Student: The target is a bacterial NIPSNAP domain-containing protein: MVYLQASIKLRPGTLPQFVSLLNQLTPLVGKHGWKLLGSYASAIGRLNTVVDLWELPDPNALQAALSDPEMQKFAPQINEVIEDETLALLMKLPIG

The starting antibody Fv, numbered sequentially along each chain, is: VH: QVQLQESGPGLVKPSETLSLTCTVSGFSLSDYVVHWVRQAPGKGLEWLGVISGSGGSNYNTPFTSRLTISVDTSKNQFSLKLSSVTAADTAVYYCARLVAGKSEHWGQGTLVTVSS VL: EIVLTQSPDFQSVTPKEKVTITCRASQSYGILLHWYQQKPDQSPKLLIKHIFRLASGIPSRFSGSGSGTDFTLTINSLEAEDAATYYCQQEYSDPVTFGQGTKLEIK

Predicted starting complex, target first:
Amino acid sequence: MVYLQASIKLRPGTLPQFVSLLNQLTPLVGKHGWKLLGSYASAIGRLNTVVDLWELPDPNALQAALSDPEMQKFAPQINEVIEDETLALLMKLPIG
Amino acid sequence: QVQLQESGPGLVKPSETLSLTCTVSGFSLSDYVVHWVRQAPGKGLEWLGVISGSGGSNYNTPFTSRLTISVDTSKNQFSLKLSSVTAADTAVYYCARLVAGKSEHWGQGTLVTVSS
Amino acid sequence: EIVLTQSPDFQSVTPKEKVTITCRASQSYGILLHWYQQKPDQSPKLLIKHIFRLASGIPSRFSGSGSGTDFTLTINSLEAEDAATYYCQQEYSDPVTFGQGTKLEIK
Repeated sequence: MVYLQASIKLRPGTLPQFVSLLNQLTPLVGKHGWKLLGSYASAIGRLNTVVDLWELPDPNALQAALSDPEMQKFAPQINEVIEDETLALLMKLPIG
Repeated sequence: QVQLQESGPGLVKPSETLSLTCTVSGFSLSDYVVHWVRQAPGKGLEWLGVISGSGGSNYNTPFTSRLTISVDTSKNQFSLKLSSVTAADTAVYYCARLVAGKSEHWGQGTLVTVSS
Repeated sequence: EIVLTQSPDFQSVTPKEKVTITCRASQSYGILLHWYQQKPDQSPKLLIKHIFRLASGIPSRFSGSGSGTDFTLTINSLEAEDAATYYCQQEYSDPVTFGQGTKLEIK
């Protein structure tokens, strides 16, 4: 298991549209084994920022979802809502 | 503000060592990797190698015998040394942070000419 | 090593026309393909990351698509400032590689 952190900068005023978009994308990436652990909007710090945490079966699941033609069809909606995003693959620390 | 800036001599004699420094600001080398890429005049982009803040590096195969990339995290600096240069090593040299790191940034590039 | 082959090498185009540039990868896996624009005497500028995602500040006339080994950059209505050389790039596996470039000129 690896974890994907998506740090997302939204275009101003698009948080409701982002939530709707995420609900549509979640089953799509779910075909590639992604599981949404949480989606969190910034309460303090940078405005219009969301952090999504996903669980992936392995790093190849990231490329598989991004290469899916059904994901690419969402490009116009994504562009209207999301200004930019940063992706990081993470490993879970063995904390007792 | 993330910034990368290359510096070093613009002219190097054949058979000598090309030596460049990349000074970064707005992020810590202890947290990120940085790449070296070059572009010969009128040609495409050629990846030279990458280094982490811990000093772990990987070089493009044609350069493994001549290339050394090093890091000084206390100064936020990388160094590139390319030994035994020829005219084929004349290029603009870039240091860059690429997409897989976080956000992409390139230095302005520095032209190094290898000439007698 | 993943070899990226672009087509065409050169294209002379009229403003307002649609332009399509292709990039073919020698392997079908691990391609998080990116597209760069480079104008003379400038550093490369990221246009598209991860196949289809516009970089910040890039106009919507640019788009990307692809899967497997075949990837496409599209400029839907060419502007004069789009005259440049375009490169595809992968960093799925070392060495990082670039396509050979596609030069667009304005008629």

Tutor: Every structure and effect here is a computed prediction, not a measurement.

Student: What do VL S28Y and L54F do?

Tutor: The design is predicted to bind much more weakly. VL Ser28 has no lasting contact, while Leu54 rests against target Asn79. The mutant cannot be placed reliably, so its own contacts are unknown.

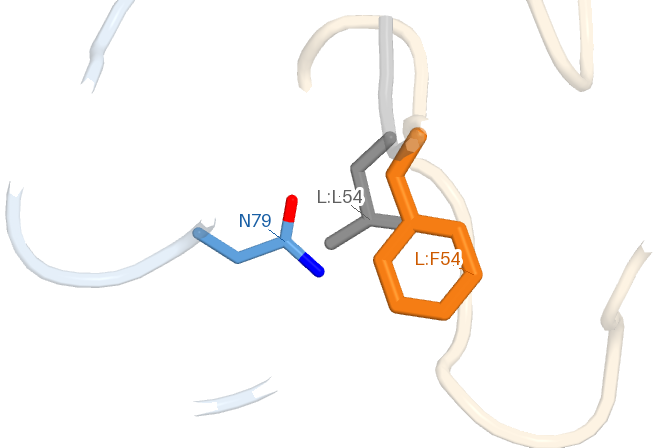
VL L54F is shown with target Asn79, with the old side chain gray, the new one orange and the target blue. Dashes in these pictures mark polar contacts in a single prediction; the text counts only contacts that most of the models share.

Student: What about VL L54Y with S56D?

Tutor: They are expected to hurt badly, leaving no dependable binding geometry. VL Ser56 hydrogen-bonds to target Glu83 and touches Asp84, so an aspartate might be repelled. Tyrosine might also fit poorly against target Asn79.

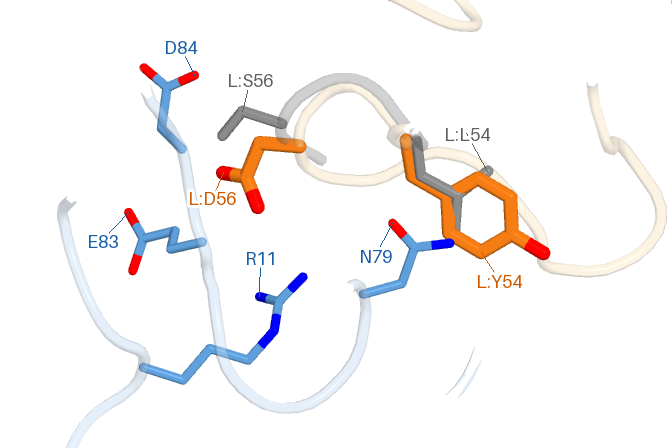
VL S56D and L54Y are shown with target Arg11, Asn79, Glu83 and Asp84.

Student: And VH V33A with VL I51V?

Tutor: Predicted binding is far weaker, with an uncertain placement. Both side chains shrink. VL Ile51 touches target Ser67 and VH Val33 has no regular partner, but that does not identify the cause.

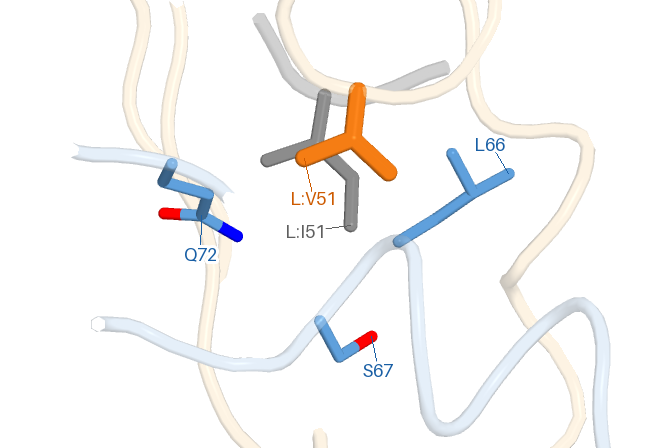
VL I51V is shown with target Leu66, Ser67 and Gln72.

Student: How do VL S28Y and I31L fare?

Tutor: This design is expected to bind much more weakly. VL Ile31 only grazes target Gln63, and the mutant's position is unresolved, so contacts offer little explanation.

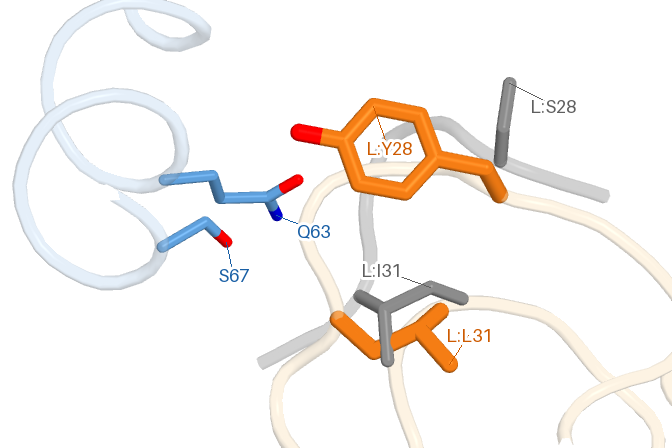
VL S28Y and I31L are shown with target Gln63 and Ser67.

Student: Suppose VL I31L comes with H50A?

Tutor: That is expected to hurt greatly, and no trustworthy complex emerges. VL His50 lies against target Leu66 and Leu87. Losing its ring could leave a gap, though I31L may contribute too.

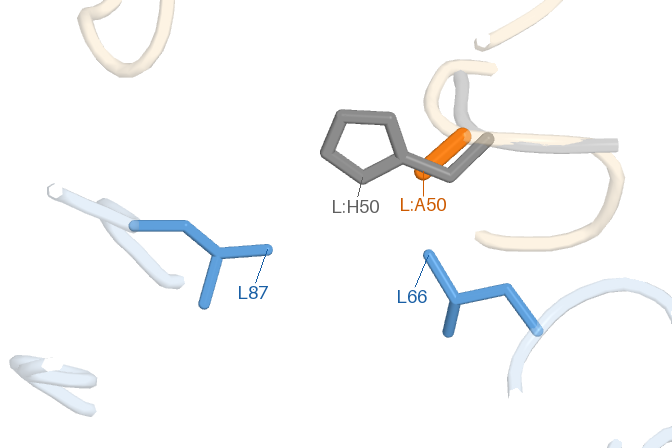
VL H50A is shown with target Leu66 and Leu87.

Student: What happens with VL G30D and I51P?

Tutor: Binding is predicted to be far weaker, with no clear docking. The original residues brush target Gln63 and contact Ser67, respectively. Replacing glycine and introducing proline both restrict the backbone, which might distort these loops.

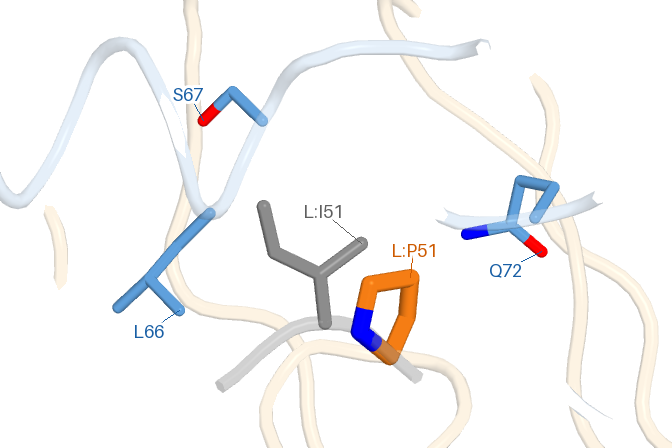
VL I51P is shown with target Leu66, Ser67 and Gln72.

Student: What about VH A100N and K102P?

Tutor: This design is predicted to bind more tightly and becomes the best design so far, so both mutations carry forward. In CDR-H3, Lys102's packing against target Thr86 gives way to a backbone hydrogen bond from Pro102. Position 100 makes no stable contact before or after. VL Ile31 also gains a backbone hydrogen bond to target Gln63. Proline may steady the loop, but neither mutation appears alone.

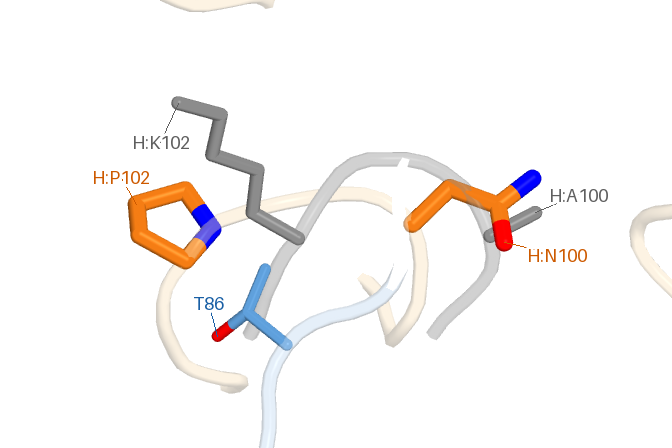
VH K102P and A100N are shown with target Thr86.

Student: What does adding VH G101Q and E104Y do?

Tutor: It is expected to hurt. VH Gly101 skims target Thr86, whereas neither new side chain finds a steady partner. VH Asn100 now touches Thr86, but the hydrogen bonds from VH Pro102 to Thr86 and from VL Arg53 to target Asn79 disappear, suggesting a shifted fit.

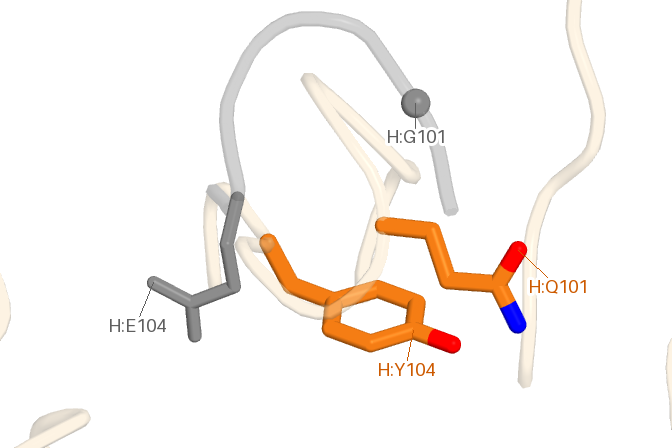
VH G101Q and E104Y are shown, with no target residue close enough to draw.

Student: And VH S57T with VL L33F?

Tutor: Predicted binding is much weaker than for the best design so far, and the placement is unreliable. Neither original residue consistently touches the target, so contacts do not explain this.

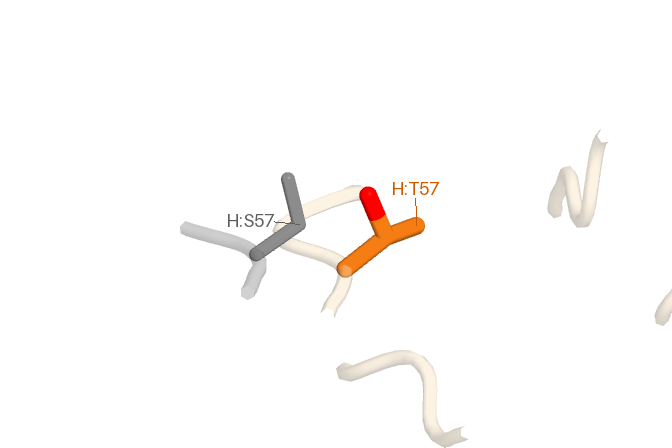
VH S57T is shown, with no target residue close enough to draw.

Student: How about VH G101L and VL I51Y?

Tutor: They are expected to hurt severely. VL Ile51 sits against target Leu66 and Ser67, where tyrosine may be too bulky, and losing VH Gly101 could strain its loop. Without a credible new complex, both remain guesses.

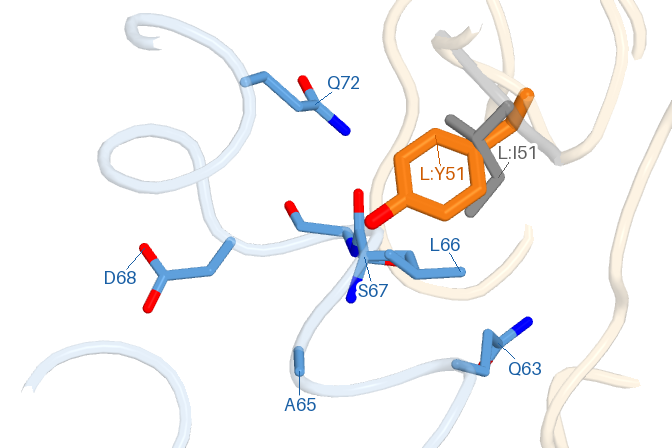
VL I51Y, laid onto the earlier design's pose, is shown with target residues including Gln63, Leu66, Ser67 and Gln72.

Student: What comes of VL F52M and R53L?

Tutor: The design is predicted to bind far more weakly and has no settled orientation. VL Phe52 nestles among target Leu66, Met71, Gln72, Ala75 and Ile78. VL Arg53 forms a salt bridge with target Glu85 and hydrogen-bonds to Asn79 and the Ile82 backbone. Methionine lacks the broad ring, and leucine lacks the charge and side-chain donors, so either loss could matter.

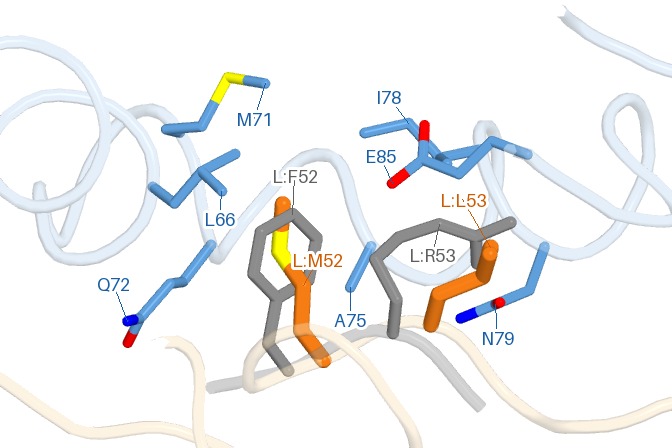
VL F52M and R53L are shown with target residues including Leu66, Met71, Ile78, Asn79 and Glu85.

Student: And VL I31S with S93E?

Tutor: Expected binding is weaker. VL Ile31's backbone hydrogen bond to target Gln63 becomes a glancing contact with serine, and position 93 stays unengaged. New contacts, from VL Arg53 to target Ile82 and from the VL Leu54 backbone to Asn79, apparently do not compensate.

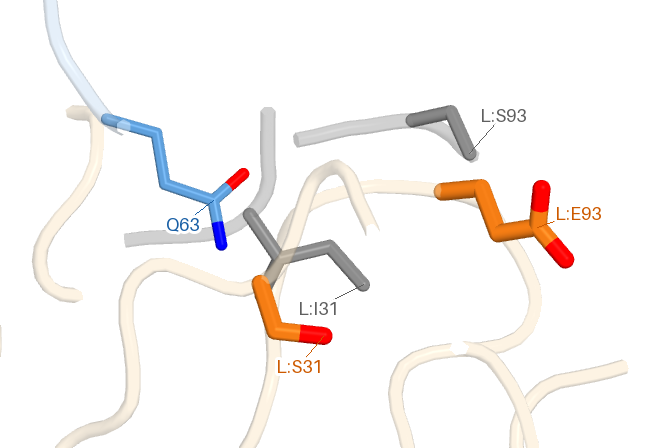
VL I31S and S93E are shown with target Gln63.

Student: What if VL I31S accompanies VH G101Q?

Tutor: That is expected to hurt a great deal. The original residues meet target Gln63 and, faintly, Thr86, but the new contacts cannot be assigned, and neither can the blame.

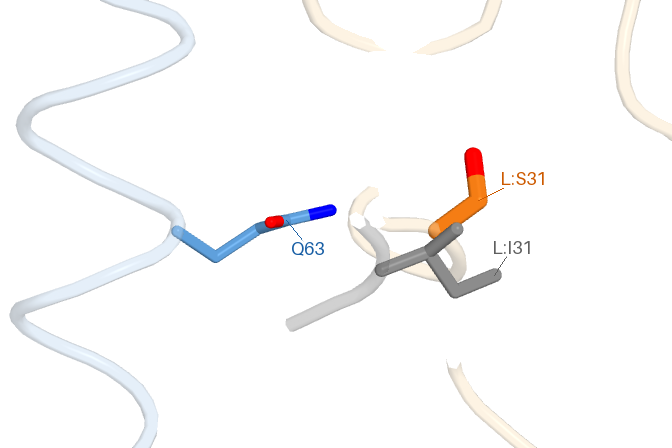
VL I31S is shown with target Gln63.

Student: What do VL Y29E and I51V do?

Tutor: This design is predicted to bind much more tightly, and both mutations join the best design so far. VL Tyr29 grazes target Asn60, whereas Glu29 grazes Gln63. VL Ile51's packing on target Leu66 and Ser67 becomes Val51's light contact with those residues and Gln72. VL His50 regains contact with target Leu66, and VL Ser56 with Asp84, perhaps reflecting better seating. Since I51V also appears in the much poorer design with VH V33A, valine alone cannot take the credit.

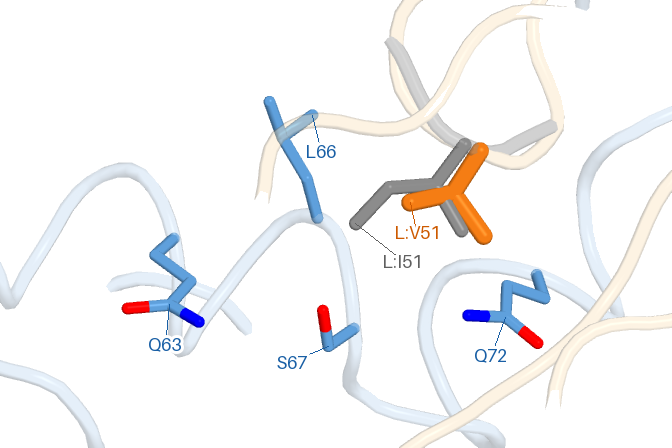
VL I51V is shown with target Gln63, Leu66, Ser67 and Gln72.

Student: What about adding VH S54D and VL I31S?

Tutor: The result is predicted to bind more weakly. VH position 54 has no steady contact either way. VL Ser31 hydrogen-bonds to target Gln63 and Ser67, replacing Ile31's backbone bond to Gln63, but VL Gly30 loses its own backbone bond to Gln63. New hydrogen bonds need not mean a net gain.

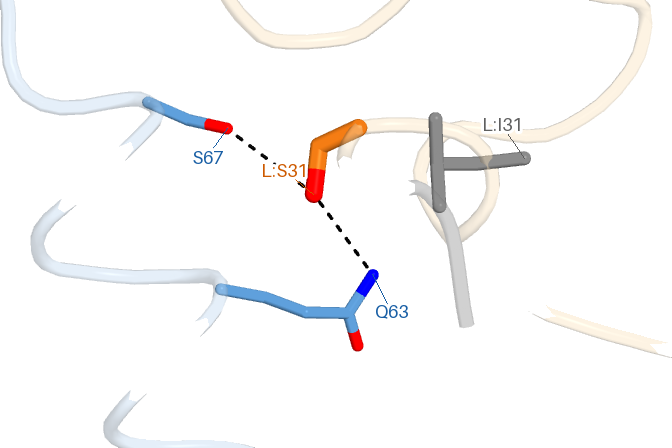
VL I31S is shown with target Gln63 and Ser67.

Student: Which design is best overall?

Tutor: The one carrying VH A100N and K102P with VL Y29E and I51V. It is predicted to bind much more tightly than the start, with moderate confidence in its interface. Its sequence is: VH: QVQLQESGPGLVKPSETLSLTCTVSGFSLSDYVVHWVRQAPGKGLEWLGVISGSGGSNYNTPFTSRLTISVDTSKNQFSLKLSSVTAADTAVYYCARLVNGPSEHWGQGTLVTVSS VL: EIVLTQSPDFQSVTPKEKVTITCRASQSEGILLHWYQQKPDQSPKLLIKHVFRLASGIPSRFSGSGSGTDFTLTINSLEAEDAATYYCQQEYSDPVTFGQGTKLEIK

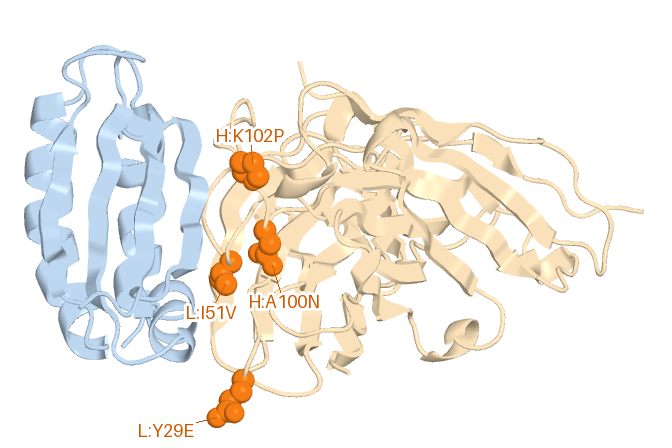
The final complex is shown with the target pale blue, the binder pale orange and side chains that differ from the start as orange spheres.

Student: So what does this target want from a binder?

Tutor: The predictions favor an interface carried mostly by VL, especially CDR-L2. Rings at VL His50 and Phe52 cover the hydrophobic surface around target Leu66. Positive side chains at VL Lys49 and Arg53 pair with target Asp84 and Glu85, respectively. VL Leu54 rests on target Asn79, and small, neutral VL Ser56 hydrogen-bonds to Glu83.

Loop shape also seems important. The backbones of VL Ser28, Gly30 and Ile31 hydrogen-bond to target Gln63, which VL Leu32 lies against. Likewise, the VL Gly66 backbone bonds to target Gln72, and that of VH Pro102 to Thr86.

The predictions favor keeping VH Asn100 with Pro102, and VL Glu29 with Val51. In VL, they argue against stripping the rings or charge from positions 50, 52 and 53, aromatics at 28 or 54, an acid at 56, and proline or tyrosine at 51. They also discourage replacing VL Gly30, VL Ile31 or VH Gly101. Each of these warnings rests on paired mutations, so none is established for a single position.